# A minibinder against the tail terminator

The target is the tail terminator, or possibly one domain of it: MRLDDPQATTALRQLLLKLVEGIPISTQLPREVTVPRIRIERVGGKDENRVTASPRFAIQIYAADGPAAERITGQLALALLEGEWPGTRTAAGHRLRGWEEESVMSFPDPDRTDLARWQILGRLRISKLRPA

The starting binder is: SSEEERRLERVLREMLRVLRHMKGVIFDIKDFDPSVAREYRVEYNKFKSKYRELKSDPERNLELDRKVLREMSETLDRMEEALERLSEEAARRR

Folding the sequences together gives this model.
Amino acid sequence: MRLDDPQATTALRQLLLKLVEGIPISTQLPREVTVPRIRIERVGGKDENRVTASPRFAIQIYAADGPAAERITGQLALALLEGEWPGTRTAAGHRLRGWEEESVMSFPDPDRTDLARWQILGRLRISKLRPA
Amino acid sequence: SSEEERRLERVLREMLRVLRHMKGVIFDIKDFDPSVAREYRVEYNKFKSKYRELKSDPERNLELDRKVLREMSETLDRMEEALERLSEEAARRR
């Protein structure tokens, strides 16, 4: 029953696909990045207790310019913070419990200086329990 | 002061975070025992109403808000303990 990186990352990706329409979401960037695009990366986390896990993620939003990146990031951050998704299950069956935001900031990518990037850092709270 | 306003905002954000977590736990409890979930839903609704009252109260008191947050957090702990017991009981029946 231990939550690992592939399961946690899949849960976040499935949530983000519901919150944002028409933007590709992946764990790795393609060689040629089309924008807008979201990259997610597991960056830590812990089990809270026997029924709850809180994996930590960086959500990185690439866009053509700063205003576009900031707008998408703000809309997504608000949906994570206030959306009606806690209590729902992902397609993989994990019960979503909530999101704890740690930071939201402009975060330029030194390898892609012609693009704007913003980052949301936080913890996804999910159930360690699976349906019987 | 602006520092006290920031502290009040942080407590309210924490209340909202705890409420959203409670909702998720109650849905998990419902999978095992709908009657226990209904009892906790009553408590959740009371806290949700209290949160709305505190959020809109122009005479907010940091100490009162922190007391409510502690009560919410204690209730969340009990919900998670109940979920653990229900899941263990279900596992033994199999």

All structures and binding effects here, however plausible, are computed rather than measured.

## Along the first helix and its flanks

The first mutant is His21→Asn/Ser87→Val. The binder's His21 hydrogen-bonds to target Arg97 and lies against Arg97 and Arg125, while Ser87, on the third helix, touches target Leu129. The mutant ranks worse. Val87 adds contact with target Val51, but Asn21 has only a hydrogen bond to Arg125. Losing Arg97 may be the cost, though the paired changes leave that open.

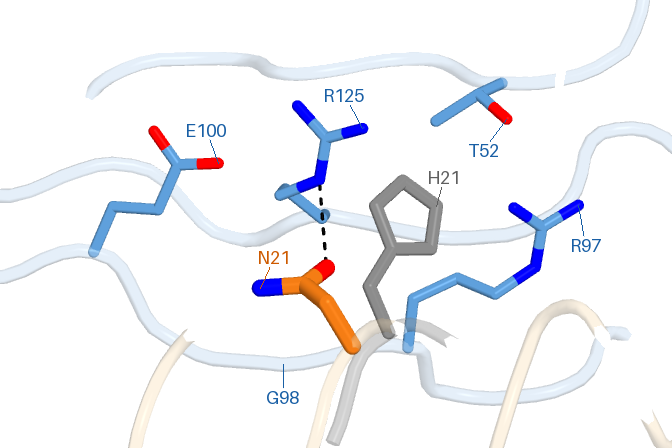
His21→Asn near target Arg97 and Arg125, with the old side chain gray, the new one orange and target residues blue. In every panel, a dashed line is a polar contact in that particular model; the text follows the consensus of the predictions, so the two can differ.

Val25→Gln replaces a first-helix side chain that rests on target Arg97. The modelled interface deteriorates sharply, and no reliable binding arrangement emerges. A compact nonpolar group probably suits the arginine's hydrocarbon stem better than a long, polar one.

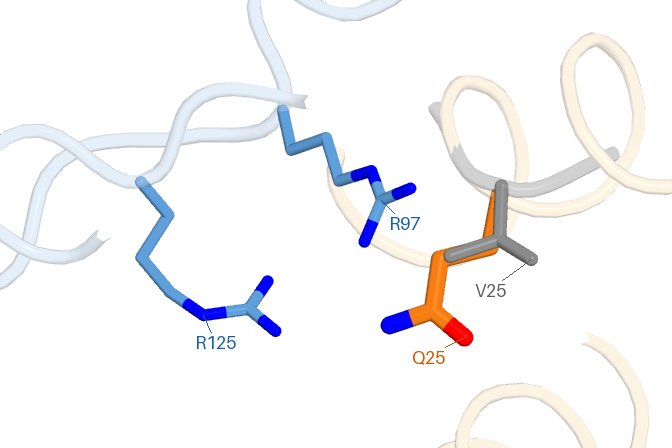
Val25→Gln beside target Arg97 and Arg125.

In Phe32→Tyr/Thr75→Asn, the original phenylalanine sits against target Leu129, and the third-helix threonine has no lasting target contact. Computed binding goes down steeply. Tyr32 keeps Leu129 and also reaches target Met1, while Asn75 stays clear, so the contacts offer no explanation.

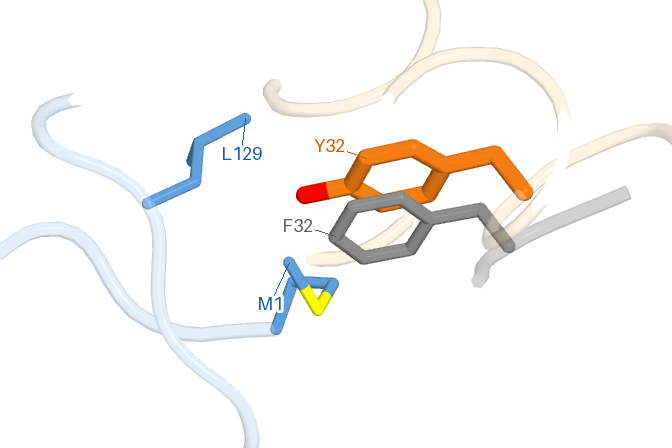
Phe32→Tyr with target Met1 and Leu129.

Arg17→Val shortens a binder residue that leans on target Glu100 and forms a salt bridge with it, despite the like charge of target Arg125 nearby. The predicted effect is negative. Valine still touches Glu100 but cannot pair with its charge, and the binder's His21 lets go of Arg97. Those losses seem to outweigh any relief from repulsion.

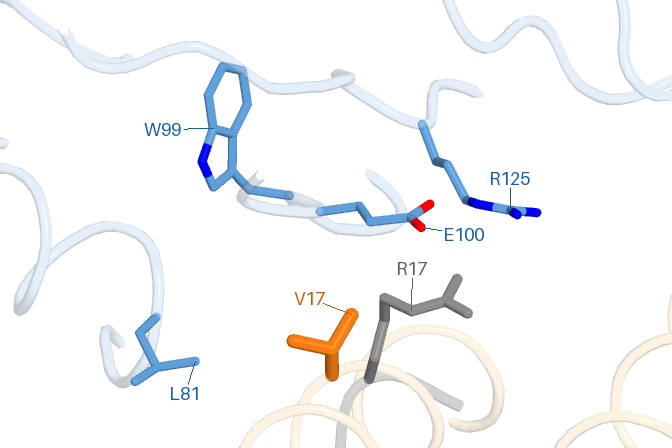
Arg17→Val near target Glu100 and Arg125.

Next is Gly24→Gln/Glu84→Asp. The binder's Gly24 just grazes target Gly87, Arg95, Leu96 and Arg97, and its Glu84 lies on target Arg50 and Val51. This mutant ranks far worse, with no dependable placement on the target. Glutamine may crowd the close approach that glycine allows, or the shorter aspartate may fall short of its partners.

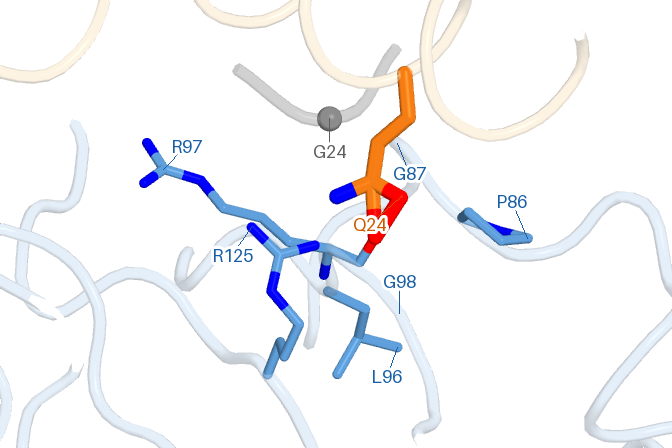
Gly24→Gln facing target Gly87, Leu96 and Arg97.

His21→Asn now comes alone, replacing the ring that contacts target Arg97 and Arg125. The modelled interaction gets much weaker. Asn21 merely touches Arg125 and again misses Arg97, which suggests that the lost contact matters. The first mutant suffered less, so Val87 may have cushioned it.

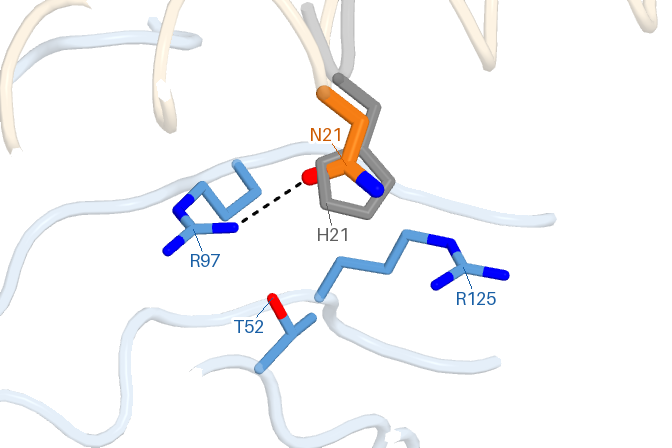
His21→Asn with target Thr52, Arg97 and Arg125.

Phe27→Leu changes the binder side chain covering target Gly87 and Arg95. Computed binding goes down. Leucine covers the same residues, but the binder's Asp28 no longer nestles against Arg95, and its Lys23 loses a salt bridge to target Glu84. The smaller side chain may support its neighbours less well here.

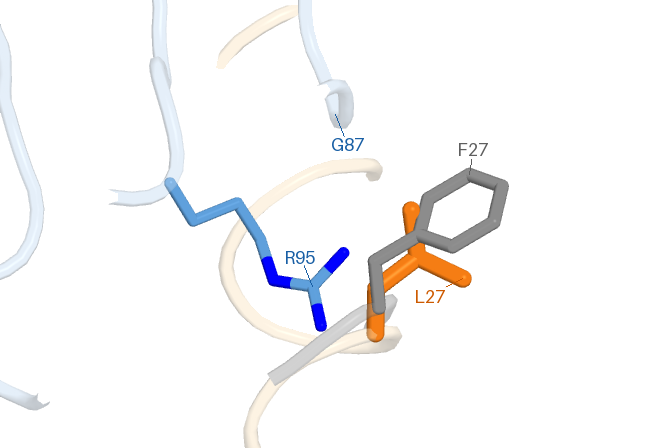
Phe27→Leu over target Gly87 and Arg95.

Arg20→His/Phe27→Leu/Asp31→Glu/Ala91→Glu is a broader change. The binder's Arg20 hydrogen-bonds to the target backbone at Leu80, Leu81 and Gly83 and touches Glu82 and Pro86. Phe27 covers target Gly87 and Arg95, Asp31 pairs with target Arg89 and Arg95, and Ala91 has no regular partner.

The modelled interface improves, and this becomes the working design. On the target, His20 keeps only Pro86, Leu27 keeps Gly87 and Arg95, Glu31 pairs with Arg89 and touches Met1, and Glu91 brushes Arg2 and Leu3. The binder's Lys23 trades its salt bridge for a hydrogen bond to Pro86's backbone. Leu27 was unfavorable alone, so the gain presumably depends on the other changes, but none can be singled out.

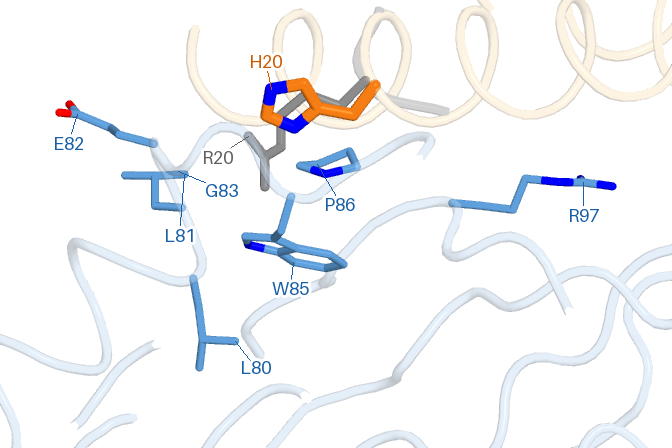
Arg20→His near target Leu80, Leu81, Gly83 and Pro86.

## The third helix and the Asn49 loop

Glu80→Ile removes the binder's hydrogen bonds to target Asn49 and Thr52. The modelled interaction gets stronger, and Ile80 joins the working design. Isoleucine settles against Asn49, while on the first helix Arg13 and Arg17 gain salt bridges to target Glu101 and Glu100. A carboxylate is costly to strip of water, so nonpolar contact may be the better bargain here.

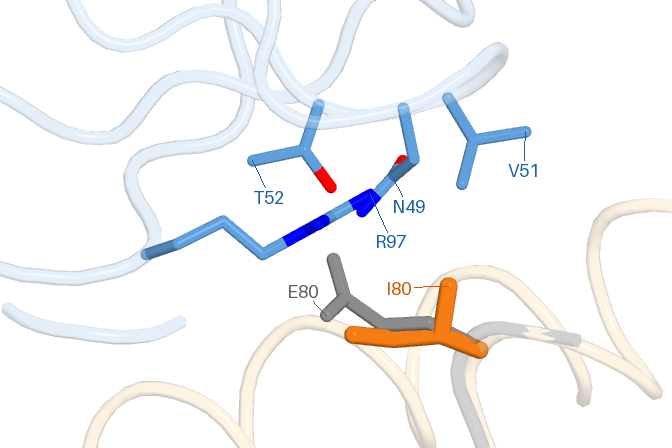
Glu80→Ile beside target Asn49, Val51 and Thr52.

## Around Pro86 and Arg97

His20→Glu/Leu27→Asp puts acids where the binder touches target Pro86 and target Gly87 and Arg95, respectively. The predicted effect is strongly negative. Glu20 stays on Pro86, but Asp27 gives up Gly87 and touches Arg95 without forming a salt bridge. The binder's His21 also loses its backbone hydrogen bond to target Arg97. Plausibly the acids are partly buried with nothing to offset their charge.

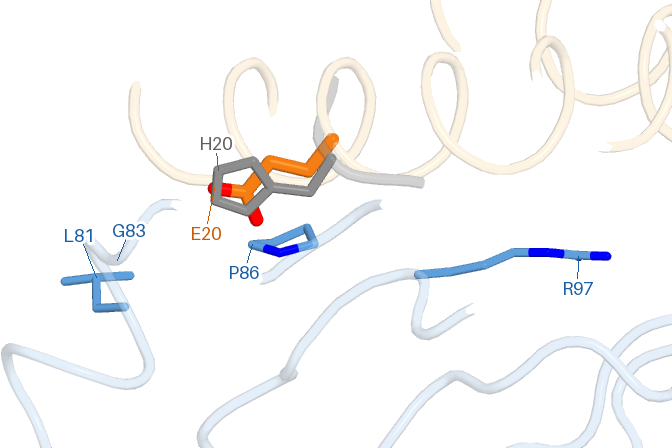
His20→Glu near target Gly83, Pro86 and Arg97.

Val25→Pro/Ser87→Ile alters the binder residues lying on target Arg97 and Leu129, respectively. The result ranks far worse. Both contacts survive, and Ile87 adds target Val51, but the binder's His21 loses its hydrogen bonds to Arg97. Proline cannot donate a backbone hydrogen bond and may distort the helix one turn from His21, although isoleucine's share is unknown.

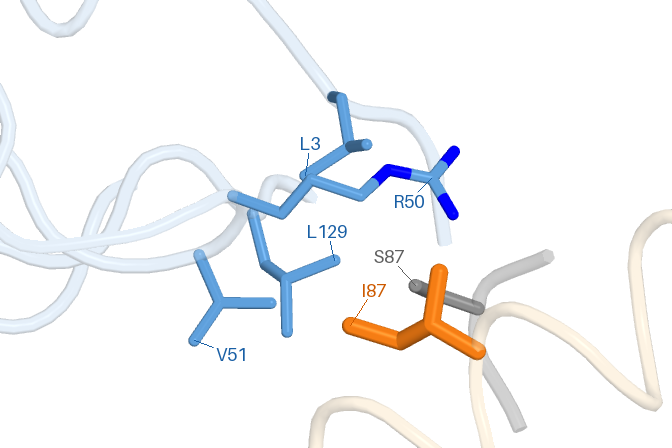
Ser87→Ile between target Val51 and Leu129.

The next mutant is His21→Asp/Gly24→Asp/Glu31→Asp/Val36→Leu. The binder's His21 holds target Arg97 by backbone and side chain and touches Arg125, Gly24 skims the surface around Arg97, Glu31 now pairs with target Arg95, and second-helix Val36 has no steady contact. Computed binding drops a long way, and the binder shifts position.

Asp21 and Asp24 both pair with target Arg125, Asp24 also engages Arg97, and Asp31 bridges to target Arg89 and Arg95; Leu36 remains clear. But Asp21 has left Arg97 and sits near the like-charged target Glu48. New salt bridges apparently cannot make up for the original fit.

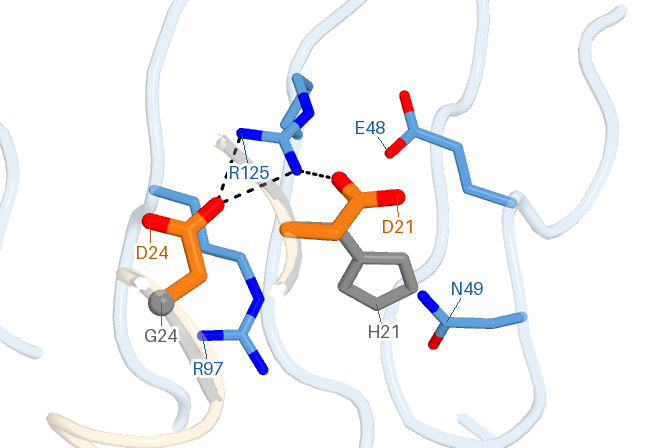
His21→Asp/Gly24→Asp near target Glu48, Arg97 and Arg125, with the old binder laid onto the new pose.

Gly24→Tyr puts a large ring where the binder only skims target Gly87, Arg95, Leu96 and Arg97. The modelled interface deteriorates. Tyrosine lies against target Pro86, Gly87 and Arg97 and hydrogen-bonds to Pro86's backbone, but the binder's His20 loses Pro86 and its Arg13 loses target Leu81 and Glu101. The added bulk probably displaces useful contacts.

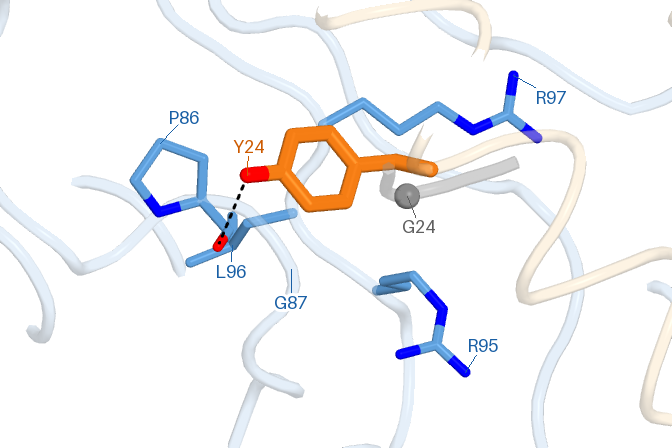
Gly24→Tyr against target Pro86, Gly87 and Arg97.

## The strands carrying Arg97, Glu100 and Arg125

Arg17→Phe/Val25→Gln replaces the binder's salt bridge to target Glu100 and its nonpolar contact with target Arg97. The modelled interaction becomes far weaker. Phe17 spreads over target Gly98, Trp99, Glu100 and Arg125, and Gln25 still touches Arg97. Glutamine was very unfavorable alone earlier and could account for the drop, though the lost charge pair may add to it.

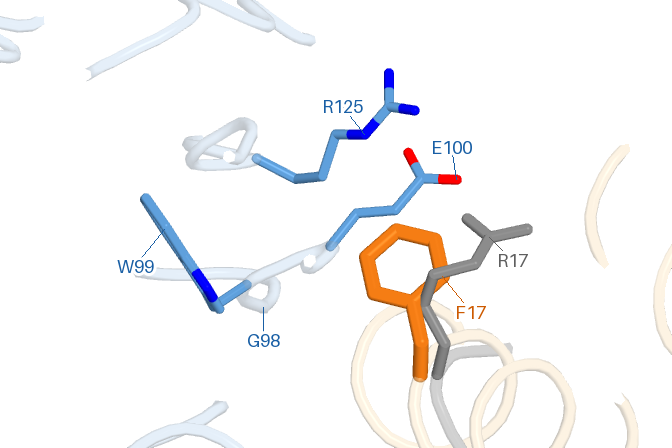
Arg17→Phe over target Gly98, Trp99, Glu100 and Arg125.

His21→Asn/Arg85→Glu revisits the binder residue contacting target Arg97 and Arg125, and reverses a third-helix charge that has no steady target partner. The mutant ranks better, and both changes enter the working design. This time Asn21 preserves the backbone and side-chain hydrogen bonds to Arg97 and stays against both arginines, although the binder's Arg17 loses its salt bridge to target Glu100.

The changes adopted since the earlier Asn21 mutants may position the shorter side chain to reach Arg97. Glu85 makes no steady contact, but could help through overall charge near this arginine-rich surface. Their contributions cannot be separated.

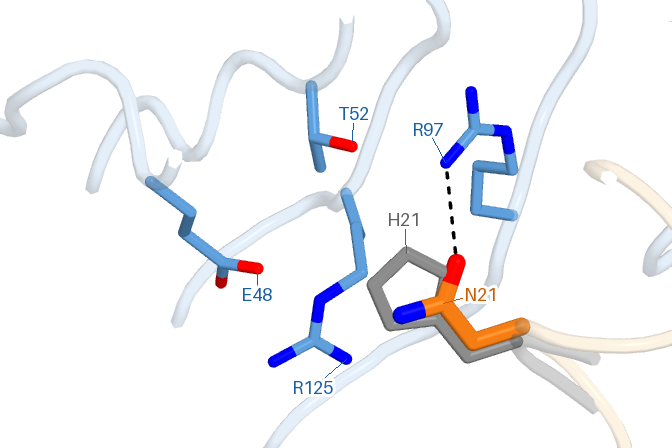
His21→Asn with target Glu48, Arg97 and Arg125.

In Val25→Pro/Leu27→Glu/Asp28→Lys/Glu88→Pro, the old Val25 rests on target Arg97 and Leu27 on target Gly87 and Arg95. Asp28 pairs with Arg95 and Arg97 and hydrogen-bonds to target Ser127, and Glu88 pairs with target Arg50. The predicted effect is severely negative, with no credible docked position. Prolines may disrupt both contacting helices, and Lys28 would bring positive charge among arginines, but no single change can be blamed.

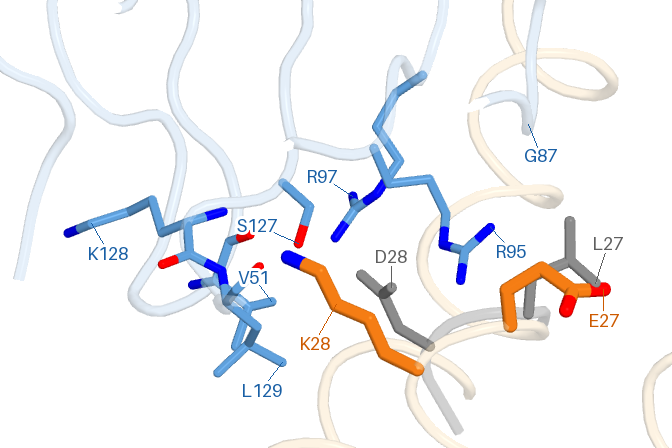
Asp28→Lys/Leu27→Glu near target Arg95, Arg97 and Ser127, with the mutant laid onto the earlier design's pose.

## The whole interface

The best design carries Arg20→His/His21→Asn/Phe27→Leu/Asp31→Glu/Glu80→Ile/Arg85→Glu/Ala91→Glu. It ranks far better than the start, and its interface is predicted with confidence.

Its sequence is: SSEEERRLERVLREMLRVLHNMKGVILDIKEFDPSVAREYRVEYNKFKSKYRELKSDPERNLELDRKVLREMSETLDRMIEALEELSEEAERRR

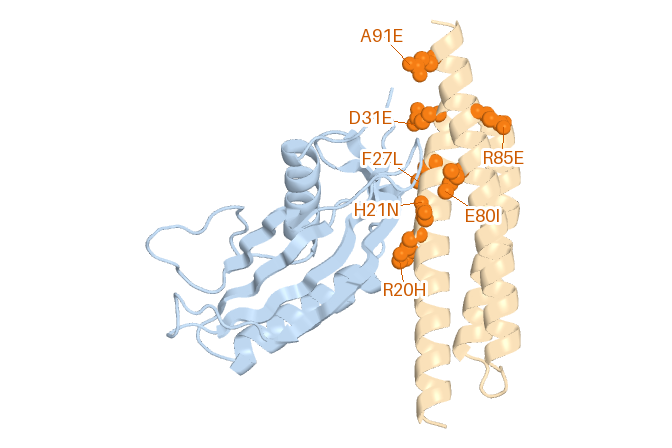
The final complex, with the target pale blue, the binder pale orange and side chains that differ from the start as orange spheres.

The predictions favor a first helix fitted closely around target Arg97, with glycine at binder position 24, compact nonpolar valine at 25, and a hydrogen-bonding residue at 21. Asparagine serves there only in the setting where it reaches Arg97. The binder's Asp28 and Glu31 supply acids for target Arg95, Arg97 and Arg89. Around them, the models favor keeping arginine at 17 by target Glu100, His20 on target Pro86, a hydrophobic residue at 27 over target Gly87, and Phe32 on target Leu129.

On the third helix, the predictions prefer nonpolar Ile80 against target Asn49, the only gain traced to a single change. The binder's Leu83 stays on target Val51 and Leu129, with Glu84 and Glu88 at target Arg50, though none of these is tested alone.

The models disfavor larger residues at binder position 24 and glutamine at 25. Less certainly, since they come in combinations, they disfavor helix prolines, acids at 20, 21 or 27, and a positive charge at 28. Extra contacts often accompany weaker predicted binding, so a new one is best judged by what it displaces.